The starting design is a 69-residue minibinder that lays two helices against the pilus response regulator PilG from Gammaproteobacteria. All structures and outcomes described here are predictions from models, and none has been checked by experiment.

Target sequence: MSTAANFEGIKVVIIDEYKTIRRTAETLLKKAGCQVVTARDGFEGLSRIMEFQPNIIFVTIIMPRLNGYQTCILIRSNQAFKPIPVIILSSCDGLVARILSKIMGATHYMTLPFTRQELLDVIKSYVVDVKKS

Starting design: MIEKLKRLYKMALKILIKIFKERLKKAGKEERKEIEKEFKKELKYFFKQYAQSMKQMKELEKLRRKLSR

Predicted structure:
């Protein structure tokens, strides 16, 4: 992964209950040139997705009111959002969590904590490389 | 939505059971106890997630019905 990869203008939504995770990811991605919007729960997240029209979505499994699995289902049920990559974030690395993520329509599963490089690698794989311009 | 969610959880449960049945089939005597312990742990997590998801979704559907009127 070199500085030649271009993240400029990539729109990212990050949905996580905890401010520290939202701020860390936001800081890393904005420094790389991404446009970033955050949300504290699945309801706010869905609103942000409609308004912002992101290229990629990161969502945490464990959240109050609407968990990450349900959020993923709702994203996939809307034709306008269905093709957007949805990356599930979880500190749990169990078999059920991975099965549920796949069945609920997630694109990829990442474990917490993540590094800057891991975060950028995922965006490169699912957004930059797919654009092929 | 609730019915779709139930179907997806049911599918996940079937996959989980199939995986552990295959692992137990291939397991020796010493491995079997550890596999069963892991299965119980995963099953507990599964039903916990199912219960939470059903509760959250029922509340969402209730709110949507109120707002759509």
């Amino acid at each position: 992964m070199s500085t030649a990869a271009n993240f400029e203008g990539i729109k990212v939504v990050i949905i996580d209950e905890y401010k520290t995770i939202r701020r860390t990811a936001e800081t890393l991605l904005k420094k790389a040139g991404c446009q970033v919007v955050t949300a504290r729960d699945g309801f706010e997240g869905l609103s942000r997705i409609m308004e912002f029209q992101p290229n990629i979505i990161f969502v945490t499994i464990i959240m109050p009111r609407l968990n990450g699995y349900q959020t993923c289902i709702l994203i996939r049920s809307n034709q306008a959002f269905k093709p957007i990559p949805v990356i599930i974030l979880s500190s749990c690395d169990g078999l059920v969590a991975r099965i549920l993520s796949k069945i609920m329509g997630a694109t990829h599963y990442m474990t917490l904590p993540f590094t800057r490089q891991e975060l950028l690698d995922v965006i490169k794989s699912y957004v930059v490389d797919v654009k092929k311009s | 939505m609730i019915e779709k969610l139930k179907r997806l959880y049911k599918m996940a449960l079937k996959i989980l059971i199939k995986i552990f049945k295959e692992r137990l089939k291939k397991a020796g005597k010493e491995e079997r106890k550890e596999i069963e312990k892991e299965f119980k742990k995963e099953l507990k997590y599964f039903f916990k997630q199912y219960a939470q998801s059903m509760k959250q979704m029922k509340e969402l559907e209730k709110l949507r019905r109120k707002l759509s009127r």

The binder's first helix covers a hydrophobic surface formed by target L95, V96, I99, L100, I103 and M104. Its second helix runs from target V96 to a more polar region around N67 and Q70. Each variant is built from, and compared with, the best design so far, called the reference. Substitutions always refer to the binder.

Y9Q+L60I gives a large predicted loss. Binder Y9 rests against target L100 and M104, which glutamine only grazes, whereas isoleucine at position 60 preserves the contact with target F43. Removal of the aromatic ring is the likelier cause, although the two substitutions are not separated.

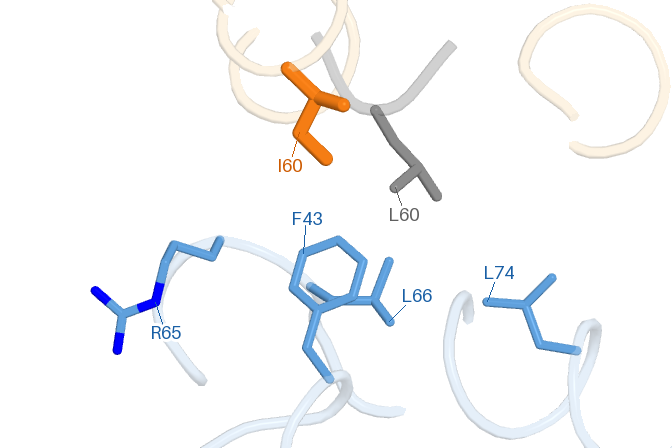
L60I, with the old side chain in gray, the new one in orange, and target F43, R65, L66 and L74 in blue. Dashes in these pictures mark polar contacts in a single prediction; a bond that most other predictions lack is treated as absent in the text.

M1Y underperforms the reference in silico. Methionine reaches target I73 and L74, but tyrosine retains only L74, suggesting a poorer fit to this nonpolar patch.

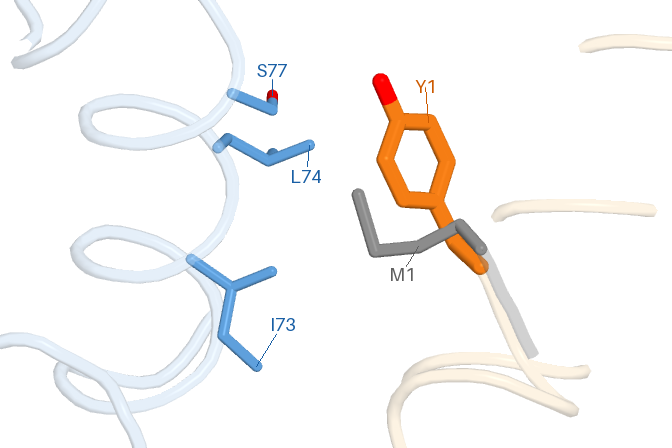
M1Y beside target I73, L74 and S77.

L16F is predicted to bind better and becomes the reference. Both side chains meet target L95, V96 and I99, and the larger ring may cover them more fully. Elsewhere, binder Y45 gains a hydrogen bond to target Y69, while binder F20 and E42 lose their packing against target L95.

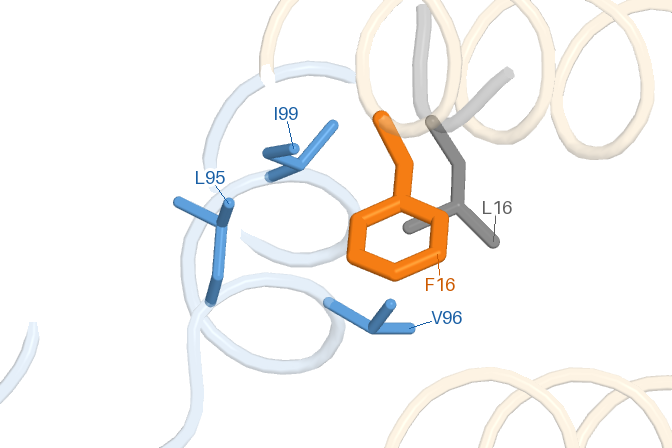
L16F with target L95, V96 and I99.

With L5F, predicted binding is reduced. Leucine contacts target M104, whereas phenylalanine lies against target Q70 and I73, perhaps because the ring cannot be accommodated where leucine sits.

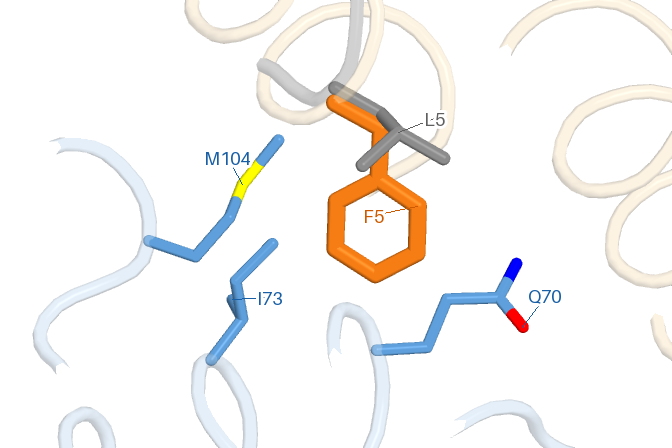
L5F among target Q70, I73 and M104.

Y9Q+I19H+Y45S+F46I is predicted to be severely damaging. The variant cannot be placed reliably on the target, so its contacts are unknown. The replaced residues cover much of the hydrophobic surface, including target L95, V96 and L100, and smaller or more polar side chains plausibly leave too little to hold the helices there.

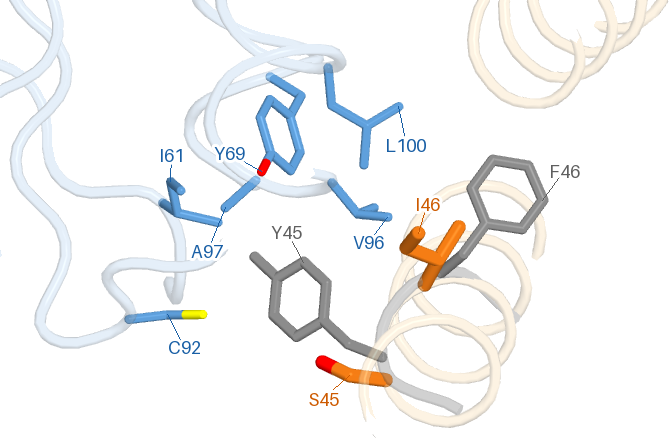
Y45S+F46I laid onto the reference pose, near target Y69, C92, V96 and A97.

L8K leaves predicted binding essentially unchanged and is not carried forward. Lysine keeps the contacts with target I73, I103 and M104 and adds a hydrogen bond to the I103 backbone. Its long aliphatic stem probably stands in for leucine.

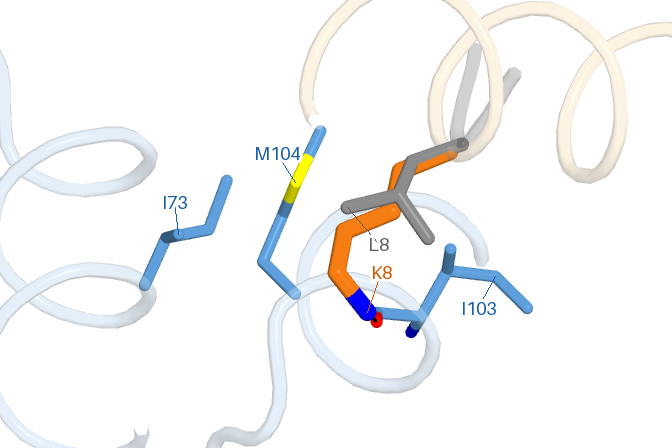
L8K with target I73, I103 and M104.

L8W+I15M+Q52M+M57T underperforms by a wide margin in silico. Tryptophan keeps the partners of binder L8, but methionine at position 15 loses target I103. Threonine at position 57 trades packing against target Q70 for a hydrogen bond, and position 52 has no lasting contact in either form. Poorer packing may contribute, but no single substitution can be blamed.

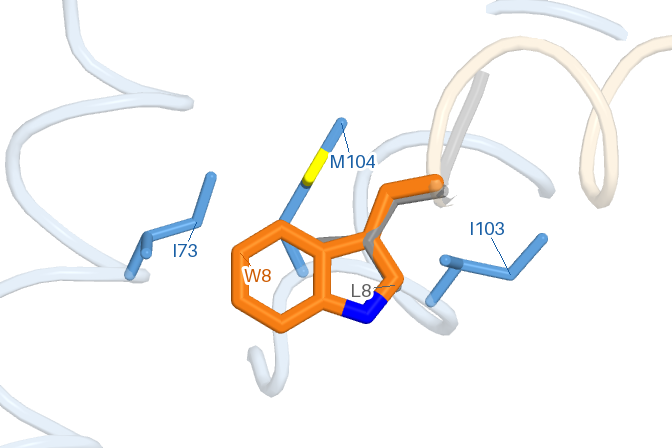
L8W beside target I73, I103 and M104.

Y9F+S53F is predicted to bind far worse. Binder F9 still meets target L100 and M104, but F53 gives up the serine's hydrogen bonds to target N67 and Q70. Nearby, binder Q56 loses its bond to the target M63 backbone and binder M57 leaves Q70, which suggests that a bulky residue at position 53 unsettles the polar region.

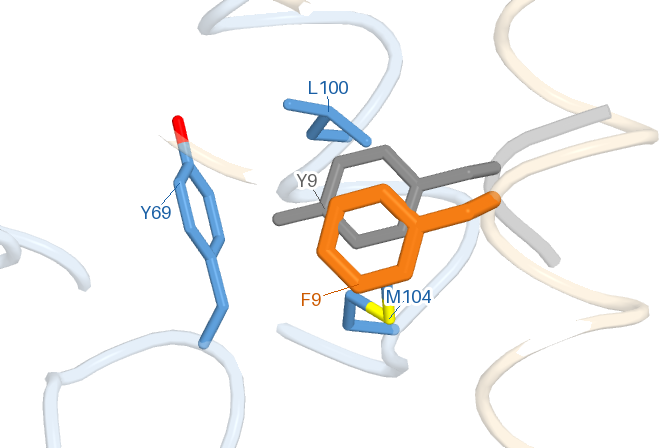
Y9F with target Y69, L100 and M104.

F16I brings a predicted loss. Of target L95, V96 and I99, isoleucine reaches only V96. Binder F20 regains L95, but binder A12 loses target L100 and binder E42 loses its bond to the L95 backbone. A short, beta-branched side chain seems unable to span this patch as leucine and phenylalanine do.

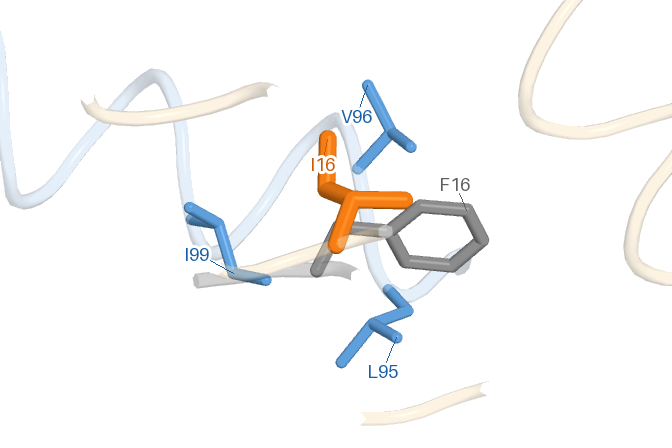
F16I beside target L95, V96 and I99.

For M1F+Y45F+F46M+S53L, predicted binding is greatly reduced. Positions 1 and 46 keep their partners. Binder F45 lacks the hydroxyl that bonds to target Y69, and L53 loses the bonds to target N67 and Q70, while binder Q56 releases target M63 and R65. New bonds from binder Q49 and Q52 to N67 apparently do not compensate.

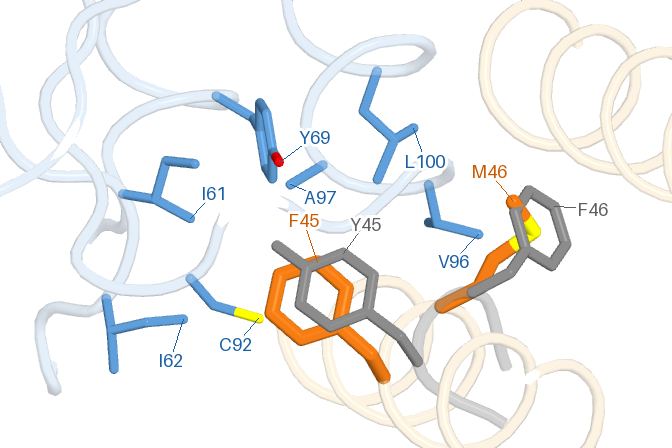
Y45F+F46M with target I62, Y69, C92, V96 and A97.

Q56I is predicted to be damaging. Glutamine hydrogen-bonds to target N67 and to the backbone of the target loop at M63 and N67. Isoleucine lies against target R65, L66 and Q70 but cannot form these bonds, and binder S53 loses its own as well. The two polar positions therefore appear to support each other.

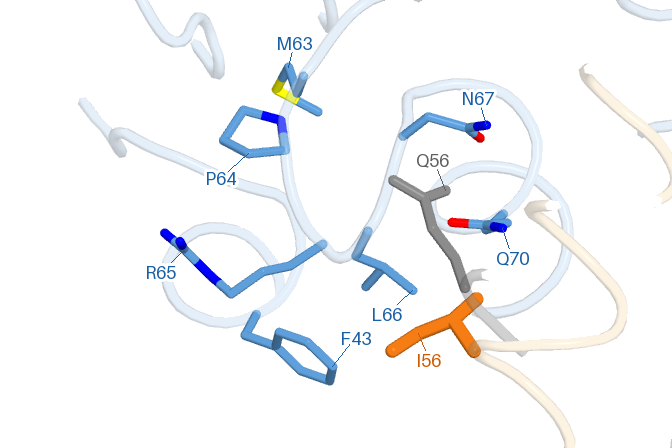
Q56I alongside target M63, R65, L66, N67 and Q70.

Y9F+E42I produces a large predicted loss, and no reliable binding pose emerges. In the reference, binder E42 hydrogen-bonds to the backbone of target L95 and V96 at the start of a helix, where exposed amide groups suit a carboxylate. Losing this cap is a plausible cause, though a contribution from Y9F cannot be excluded.

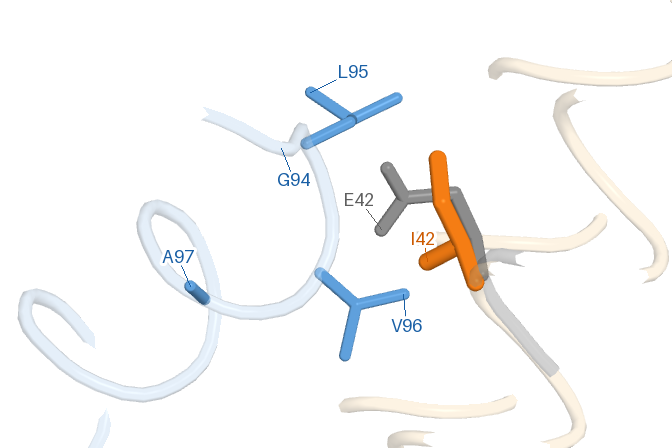
E42I laid onto the reference pose, beside target G94, L95, V96 and A97.

F46Y+Q49M outperforms the reference in silico, and both substitutions are carried forward. Position 46 stays on target V96, while methionine at position 49 adds target I62 to the glutamine's contact with target Y69. The extra hydrophobic contact may explain the gain, but neither substitution is tested alone.

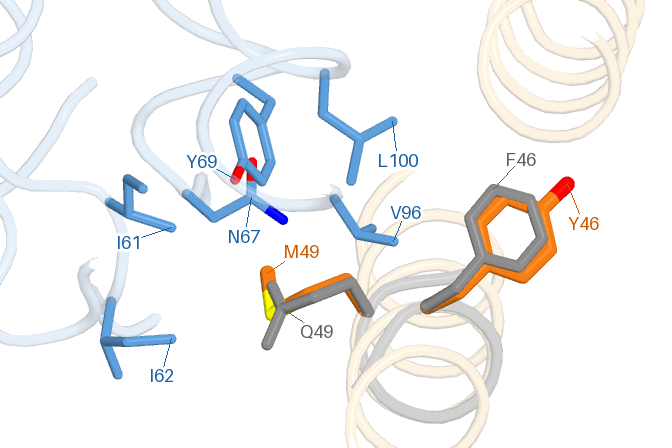
F46Y+Q49M with target I62, Y69, V96 and L100.

Y9G sharply reduces predicted binding. Glycine loses target L100 and scarcely reaches M104, and new contacts from binder A12 and Y46 do not offset this. This single substitution shows that Y9 matters, probably through the packing of its ring, although glycine may also destabilize the helix.

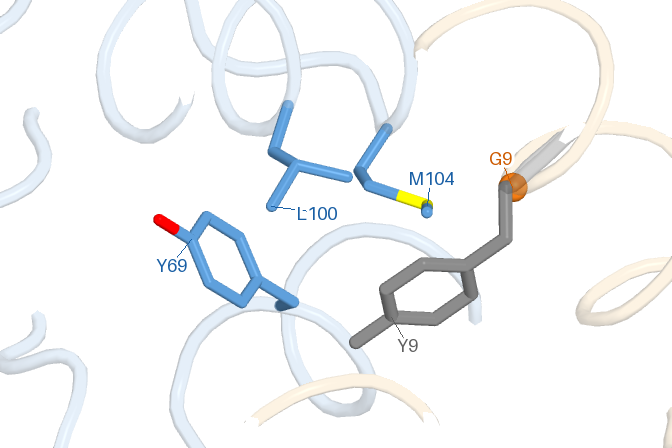
Y9G near target Y69, L100 and M104.

S53T is predicted to be tolerated, with no clear change, so the reference stands. Threonine keeps the hydrogen bond to target N67 and still touches target Q70, though the backbone bond to Q70 disappears. Unlike phenylalanine or leucine, it remains small and carries a hydroxyl, which may be what this site requires.

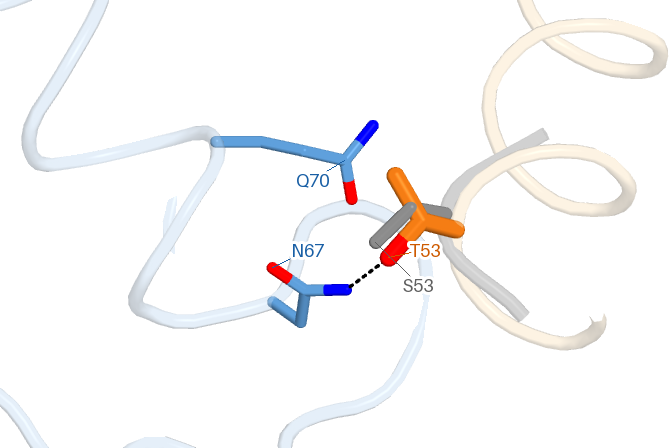
S53T with target N67 and Q70.

L8K+E36I+S53T+M57Q yields a predicted gain and becomes the reference. Binder K8 again bonds to the target I103 backbone, T53 keeps target N67, and Q57 replaces methionine's packing against target Q70 with a hydrogen bond. Binder I15 loses I103, and Q56 loses its bond to the N67 backbone. Since L8K and S53T were each neutral alone, M57Q is an attractive explanation. However, a combined effect is possible, as is a role for E36I, which makes no stable target contact.

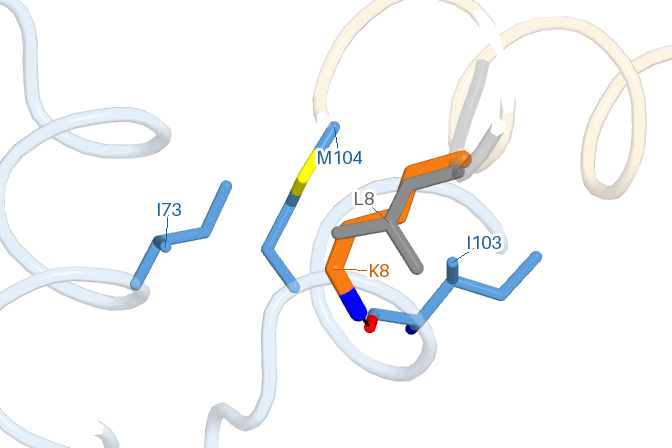
L8K against target I73, I103 and M104.

L5R+K8V+Y45W+Q56R is predicted to bind much worse. Binder R5 loses target M104, and V8 loses target I73 and the bond to I103. Tryptophan at position 45 reaches target I61 and L100 but no longer bonds to Y69, while arginine at position 56 forfeits the bonds to target M63 and N67. Binder M1 also detaches and T53 loses its hydrogen bond, so the damage cannot be traced to one site.

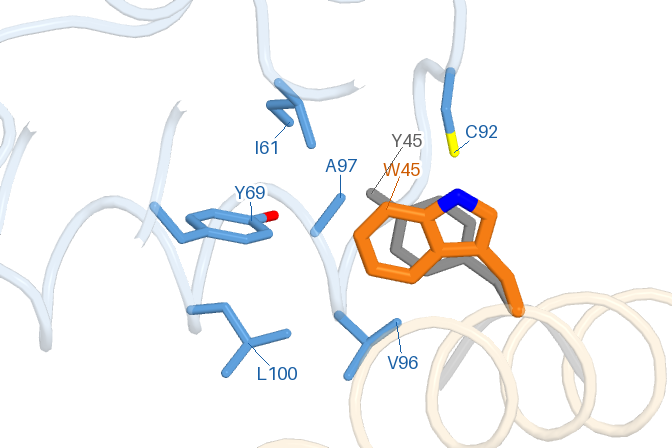
Y45W with target I61, Y69, V96, A97 and L100.

The best design overall is therefore L8K+L16F+E36I+F46Y+Q49M+S53T+M57Q. It is predicted to bind far better than the starting design, and its interface is modelled with confidence.

Final design: MIEKLKRKYKMALKIFIKIFKERLKKAGKEERKEIIKEFKKELKYYFKMYAQTMKQQKELEKLRRKLSR

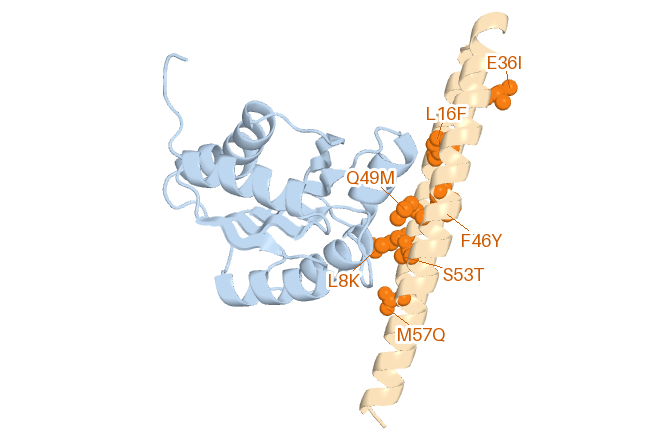
The final complex, with the target in pale blue, the binder in pale orange, and side chains that differ from the start as orange spheres.

Taken together, the predictions favor a binder that covers the hydrophobic surface of PilG and secures it with hydrogen bonds on either side. On the binder's first helix, they favor aromatic residues at two positions: Y9 over target L100 and M104, and F16 over target L95, V96 and I99. Methionine suits position 1 and leucine position 5, while position 8 accepts leucine or lysine.

On the second helix, the favored designs retain E42 against the backbone of target L95 and V96 and Y45 bonded to target Y69, and add Y46 with a nonpolar M49 that reaches target I62. The evidence for these positions comes only from combined substitutions. Around target N67 and Q70, the predictions favor hydrogen-bonding side chains: serine or threonine at binder position 53, glutamine at 56 and, less certainly, glutamine at 57.

The substitutions most clearly disfavored are tyrosine at position 1, phenylalanine at 5, glycine at 9, and isoleucine at 16 or 56. Bulky hydrophobic residues at position 53 and replacements of E42 or Y45 occur only in variants with large predicted losses, and are probably best avoided too.